The target is tRNA pseudouridine synthase A 2 from Bacillus anthracis.

Target sequence: MNNYKLTIQYDGARFKGWQRLGNNDNTIQGKIESVISEMVGKETEIIGCSRTDAGVHALNQVANFQSDEKLVEHKVKKYLNQYLPNDISITNVEEVHDRFHARYNSKAKTYLYKIWNEEHTNPFMRKYSMHVNKKLNVKSMKEAAKHLVGSHDFTAFSNAKSKKKSMVREVYSLEVMEEAGFVQIRVSGNGFLHNMVRKIVGALIEVGLGQLAAEAIPQILEAKQRNQINCLAEASGLYLENVEF

Starting minibinder, the first reference: MSAEKIDRFMNKIKKAMEEVAEDGIPRVVYFNGLNLVIPPDMTEEQAKAANELIEEGLNEKDLEKKKELLEELLELFDDDDGGEDIDALLEDE

Here is the predicted structure of the unmutated complex.
Amino acid sequence: MNNYKLTIQYDGARFKGWQRLGNNDNTIQGKIESVISEMVGKETEIIGCSRTDAGVHALNQVANFQSDEKLVEHKVKKYLNQYLPNDISITNVEEVHDRFHARYNSKAKTYLYKIWNEEHTNPFMRKYSMHVNKKLNVKSMKEAAKHLVGSHDFTAFSNAKSKKKSMVREVYSLEVMEEAGFVQIRVSGNGFLHNMVRKIVGALIEVGLGQLAAEAIPQILEAKQRNQINCLAEASGLYLENVEF
Amino acid sequence: MSAEKIDRFMNKIKKAMEEVAEDGIPRVVYFNGLNLVIPPDMTEEQAKAANELIEEGLNEKDLEKKKELLEELLELFDDDDGGEDIDALLEDE
Repeated sequence: MNNYKLTIQYDGARFKGWQRLGNNDNTIQGKIESVISEMVGKETEIIGCSRTDAGVHALNQVANFQSDEKLVEHKVKKYLNQYLPNDISITNVEEVHDRFHARYNSKAKTYLYKIWNEEHTNPFMRKYSMHVNKKLNVKSMKEAAKHLVGSHDFTAFSNAKSKKKSMVREVYSLEVMEEAGFVQIRVSGNGFLHNMVRKIVGALIEVGLGQLAAEAIPQILEAKQRNQINCLAEASGLYLENVEF
Repeated sequence: MSAEKIDRFMNKIKKAMEEVAEDGIPRVVYFNGLNLVIPPDMTEEQAKAANELIEEGLNEKDLEKKKELLEELLELFDDDDGGEDIDALLEDE
């Protein structure tokens, strides 16, 4: 079996997320699988590193697929980009070891969150950012972010339902930045629970608005209770920025 | 979703777990569009939890309880940061 790694960017606004759904397949995975299957002449499935929610974007999603026949990387890239809709692009195709697995072998994932932080709207970024029309206190948000770095039980920042799996994850870095009317949040970690990044961003926004004290974050982590974070940040502001292996 | 379809998926997961334990090569079990990764570095506790859910699920006669056990089993292997709620995937099929 020959194994190929795809690097993928996509505008998520029109899609129901990454994950192919059985009967309704307006998903990133479904579109890519359909084109690959036609290219090779047989049903071919792909393995994505991260399942992004409906409306979430990616700058550098990674997937892999296996093929019985040897493929030419630049021809695969050309074919996929010719037939995929213009809101999905394949930016790289590389043959990899037959044991490479885009989800299992990832060591770090980095997400970027974009907030337009002006009273007025940004028409060009309305589908690619969350609009917060009150001034965010970025200094307070940076203080709150320090408490979230490291290894913690992230139950409070999760929508996962299983009580049998570990809720412990490691956040390697969490940065809050201001740029040209935006507040941007970049988080890197070993893996994230369901809705974890969007709940972290939601909590940081509440801190920035003065609705949550930065010093309350350690108490929220220790409480380990779902539903303590009332704000789930909008999908439109979230980007899968990078995956490291 | 029928009880027989659920049994087939649980048995596929069980077989994949056995194969991974033997050769250390991760497996993917496909469940109606969901690709479930069976990793080679499962802890003994994780493997025990999965086998208990499979055994309980295969013996369960009530379809709704059987679906709940399958959902819990799928979530045990799925700790990714996004995607649809597993409940929604089960309701579509």

All structures and binding effects described here are computed, and none is measured.

## Variant 1

What happens when the binder takes Y30R in its first strand and P40L, D79E and D92N in its loops?

Predicted affinity falls, and the variant cannot be placed reliably on the target. In the reference, Y30 rests against target E45, P40 against target Y104, and D79 forms a salt bridge with target R169; D92 only grazes target N23. Losing a rigid proline or lengthening a paired acid could each cost something, but the four effects cannot be separated.

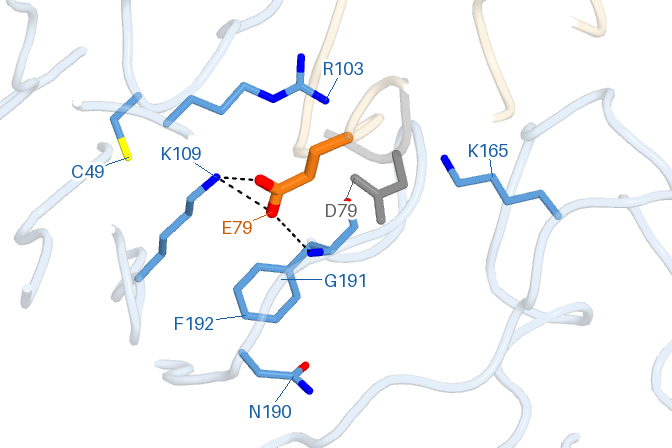
D79E near target R103, K109, K165 and F192, with the old side chain gray, the new one orange and target residues blue. The close-ups each come from a single predicted structure, whose polar contacts are dashed; the text goes by what most predictions agree on, which may be fewer bonds.

## Variant 2

How does the binder respond to L34Q, P40I, G82Y and D85Q?

It loses predicted affinity, and its binding position becomes uncertain. The mutations replace a strand leucine lying against target Q19 and R51, the proline at target Y104, a glycine whose backbone bonds to that of target R51, and an acid paired with target K161. Glutamine cannot keep that salt bridge, and tyrosine may crowd the glycine's place, though neither is tested alone.

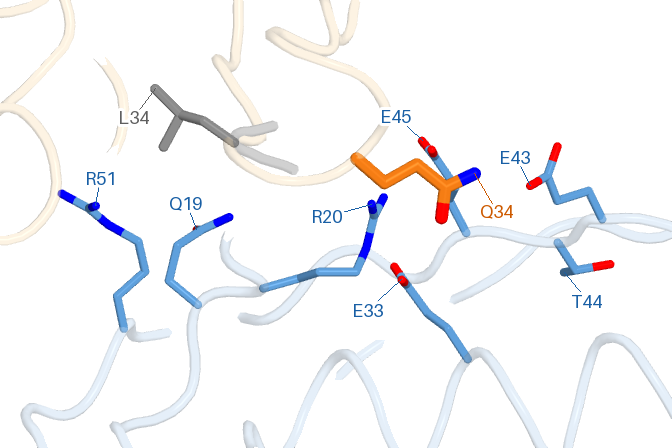
L34Q near target Q19, R20 and R51, with the variant laid onto the reference pose.

## Variant 3

What follows from Y30E in the first strand and E75F in the third helix?

Predicted affinity drops, with no dependable pose. Binder E75 hydrogen-bonds to the backbone of target K161 and S162, which a phenylalanine side chain cannot do. Y30E also brings a negative charge to the position facing target E45, so repulsion is a second plausible cause.

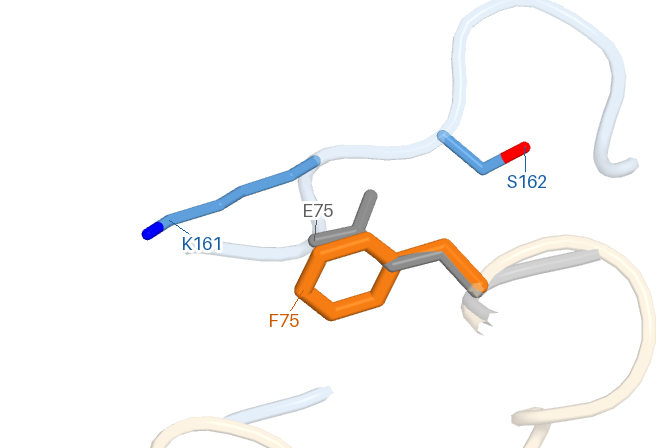
E75F beside target K161 and S162.

## Variant 4

What do P39M and D41V, in one binder loop, do?

They lower predicted affinity and leave the docking unresolved. In the reference, P39 sits against the ring of target Y104, which D41 merely brushes. Proline offers a compact, rigid surface to an aromatic ring, and a flexible methionine may serve less well, although the valine could also contribute.

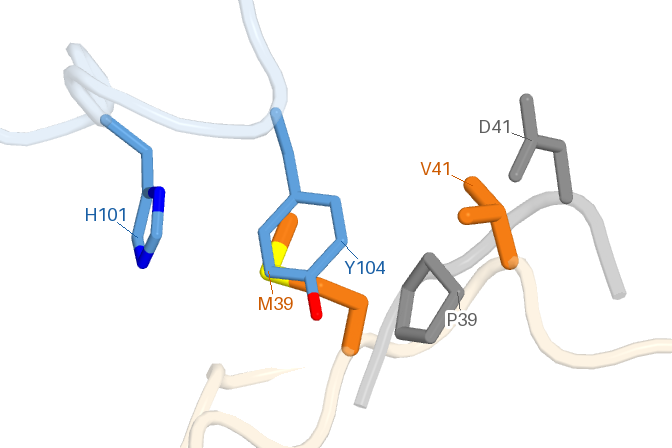
P39M and D41V near target H101 and Y104.

## Variant 5

Does N32R, alone in a binder loop, change anything?

Predicted affinity holds about level, so the starting design remains the reference. The asparagine makes only glancing contact with target R20 and G22, and the arginine does much the same with target Q19 and R20. Neither side chain appears to find a firm partner.

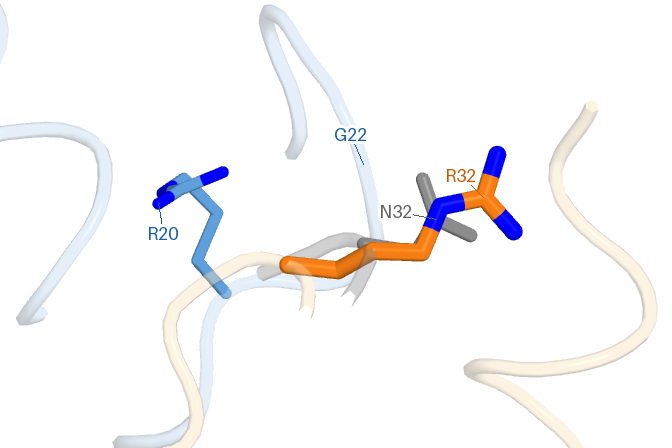
N32R near target R20 and G22.

## Variant 6

How do V28H, Y30K, G33H and P39W fare together?

Predicted affinity declines, and no trustworthy complex emerges. In the reference, V28 meets target H101, Y30 meets target E45, the backbone of G33 bonds to target Q19, and P39 lies against target Y104. Three of these small residues become bulky rings, so crowding is a reasonable guess, without pointing to any one position.

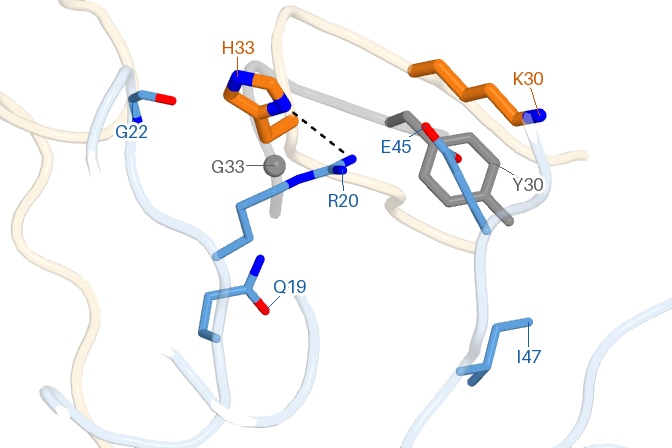
G33H and Y30K near target Q19, R20, G22, E45 and I47.

## Variant 7

What is the effect of E71Y and L76Q in the binder's third helix?

Predicted affinity goes down, and the binder's placement is in doubt. L76 lies along target K164 and K165, whose long hydrocarbon stems suit a nonpolar neighbor; glutamine may cover them less well. E71 hardly reaches target K161, but its replacement removes an acid near several lysines and may matter too.

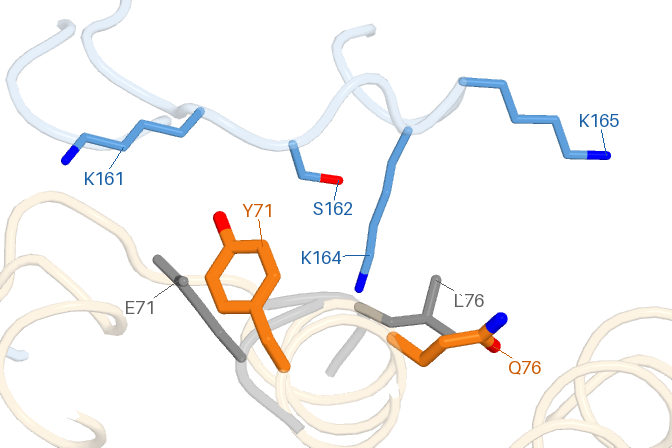
L76Q and E71Y near target K161, S162, K164 and K165.

## Variant 8

What happens when N32R is combined with V28T in the first strand?

Predicted affinity rises, and this variant becomes the reference, carrying both mutations forward. Threonine is about the size of valine but has a hydroxyl, and a simple contact with target H101 becomes a hydrogen bond. R32 still only skims target R20 and G22. Since N32R alone is neutral, V28T is the likelier source of the gain. Elsewhere, binder D79 gains a salt bridge to target R103, while binder D81 loses its packing against target F192.

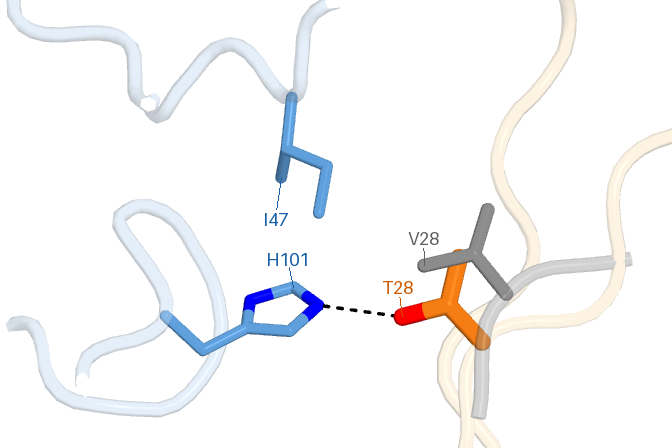
V28T beside target I47 and H101.

## Variant 9

What does D81I do in the binder's acidic loop?

Predicted affinity rises sharply, and D81I joins the reference. The aspartate has a hydrogen bond to target S50, a salt bridge to target K109 and a backbone bond to target F192; the isoleucine gives these up and just grazes target R51. Binder Y30 now reaches target I47, and R32 settles against target G22 with a backbone hydrogen bond. Meanwhile, binder L34 loosens from target Q19 and R51, and D79 loses target R103.

These contacts do not readily explain so large a gain. One possibility is that holding the aspartate in place costs more in strain or lost water than its bonds repay.

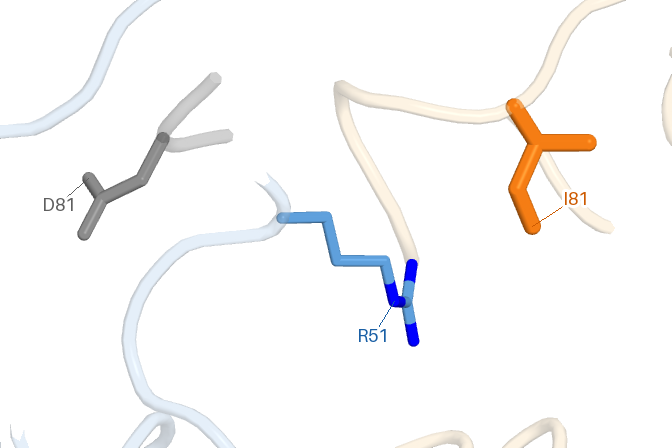
D81I near target R51, with the previous binder laid onto the new pose.

## Variant 10

How does V37I in the second strand compare?

Predicted affinity is essentially unchanged, and the mutation is not kept. Both side chains lie against target H101 and Y104, while binder P26 loses its contact with Y104 in the variant. The site seems to accept an extra carbon without rewarding it.

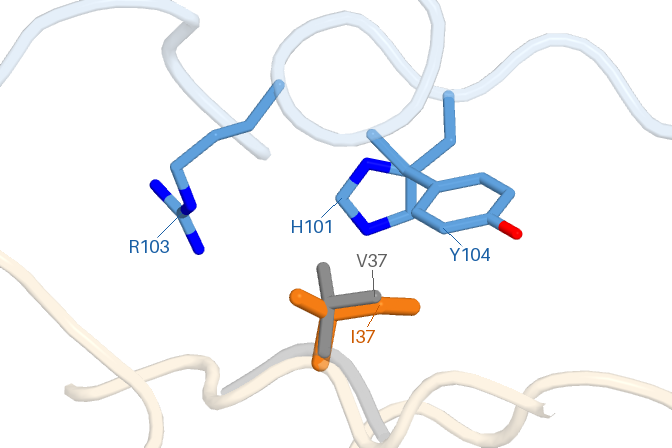
V37I among target H101, R103 and Y104.

## Variant 11

What comes of R32V, E71I, D79Y and A88Q?

A large fall in predicted affinity results, with no credible pose. In the reference, binder D79 forms salt bridges with target K165 and R169, nestles against F192 and L193, and bonds to the backbone of H194. Binder E71 pairs with target K161, R32 meets target G22, and A88 touches target L21. Removing two acids that face positive charges is a plausible cause, though the other mutations may share the blame.

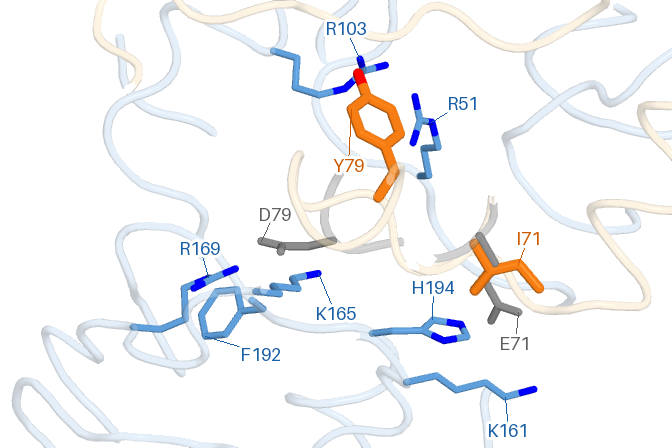
D79Y and E71I near target K161, K165, R169, F192 and H194, with the variant laid onto the reference pose.

## Variant 12

What if T28V and R32N restore the starting residues, alongside L34F and D80E?

Predicted affinity falls steeply. V28 rests against target I47 and lacks the hydrogen bond to target H101, while N32 keeps the contacts with target G22. F34 gains packing against target Q19 and R51. E80 adds hydrogen bonds to target S50 and R51 and salt bridges to target R103 and K109.

Binder D41 also gains a hold on target Y104, but P26, Y30 and N35 each lose a contact. The new bonds do not make up for whatever is lost. As with D81, an acid reaching target S50 and K109 accompanies weaker predicted binding, although here it is not isolated.

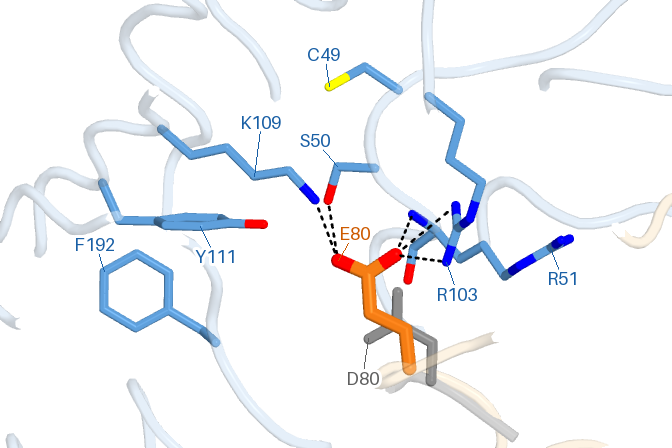
D80E among target S50, R51, R103 and K109.

## Variant 13

How does the binder do with P26L, Y30R, N35A and G83E?

Predicted affinity increases, and all four mutations pass into the reference. R30 forms a salt bridge with target E45 while staying against I47. E83 pairs with target K161, where glycine has no lasting contact, and L26 takes over the packing against target Y104. A35 keeps only a backbone bond to target R51, giving up the asparagine's contacts with I46, I47 and R103. Binder D80 gains a salt bridge to target R103, and V37 leaves target H101.

Charge matching is an appealing explanation, but no mutation can be credited alone. Y30R also appears in variant 1 and Y30K in variant 6, so a positive charge there does not guarantee a gain.

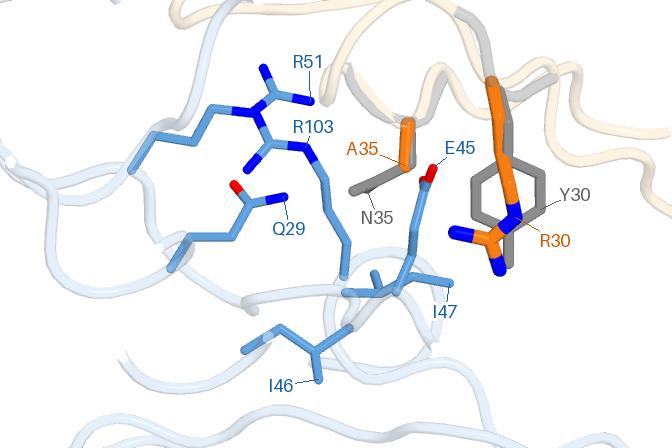
N35A and Y30R near target E45, I46, I47, R51 and R103.

## Variant 14

What results from I25N, L26D, E52I and D78K?

Predicted affinity plunges, and the binder shifts on the target. D78 has salt bridges with target R51 and R103 and a backbone bond to K165; the lysine instead contacts target Y104, plausibly repelled by the arginines. D26 loses target Y104 and I52 loses target K164, while position 25 has no steady contact either way. Binder D80 and D85 form new bonds to target R51, but A35, V37 and L76 lose their holds on target R51, Y104 and K164, respectively.

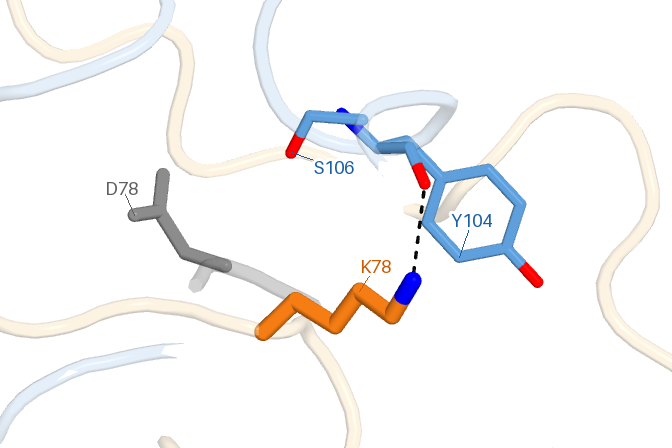
D78K near target Y104 and S106, with the previous binder laid onto the new pose.

## Variant 15

Where do T28Q, D41I, A49Y and G82S leave the binder?

Predicted affinity ends up lower. The mutated positions behave much as before: Q28 bonds to target H101, Y49 lies against target K164, and I41 and S82 remain at the fringe of target Y104 and H194. Elsewhere, binder A35 gains contacts with target I47 and R103, but R30 leaves I47, E71 loses packing against K161, and E52 loses its salt bridge to K164. The larger side chains may displace their neighbors, though the cause is unclear.

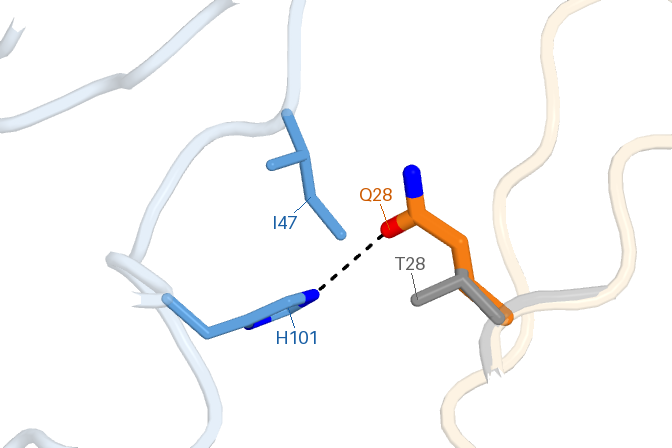
T28Q beside target I47 and H101.

## Variant 16

What happens with L26D, T28D, L34V and L76K?

Predicted affinity drops heavily, and the pose cannot be trusted. Aspartates replace the leucine against target Y104 and the threonine bonded to target H101, while L34V alters a residue only loosely in contact. L76K puts a positive charge at the position facing target K164 and K165. Lost nonpolar packing and repulsion are both plausible causes.

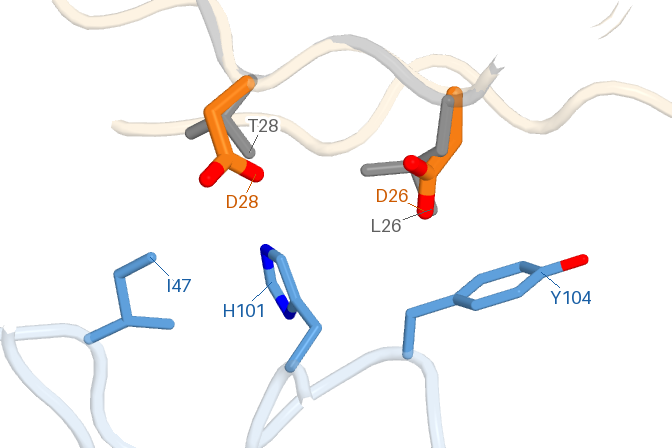
T28D and L26D near target I47, H101 and Y104, with the variant laid onto the reference pose.

## The overall best design

Variant 13 is the best, with a confidently modelled interface and far higher predicted affinity than the start. It carries P26L, V28T, Y30R, N32R, N35A, D81I and G83E.

Final sequence: MSAEKIDRFMNKIKKAMEEVAEDGILRTVRFRGLALVIPPDMTEEQAKAANELIEEGLNEKDLEKKKELLEELLELFDDDIGEEDIDALLEDE

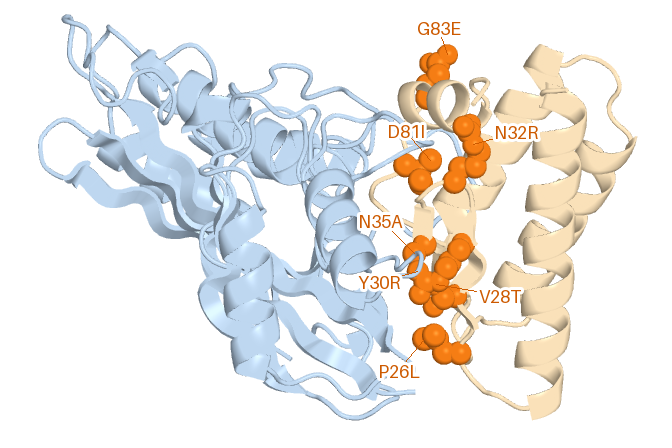
The final complex, with the target pale blue, the binder pale orange and the side chains that differ from the start as orange spheres.

## What this target wants

The predictions favor acids facing the target's positive residues: binder D78 and D80 at R51 and R103, D79 at K165 and R169, E71 and E83 at K161, and E52 at K164. Binder E75 bonds to the backbone of target K161 and S162, and R30 complements target E45.

They also favor nonpolar side chains at binder positions 26, 37, 39 and 40 around target Y104, L76 along target K164 and K165, and A88 and L89 at target L21. A small hydrogen-bonding residue, threonine, suits position 28 opposite target H101. The clearest single preference is isoleucine over aspartate at position 81.

The predictions disfavor an acid reaching toward target S50 and K109, lysine at binder positions 76 or 78, aspartate at 26, and aromatic replacements for E75 or D79. Most of these cautions come from combined mutations, so they are leads rather than rules.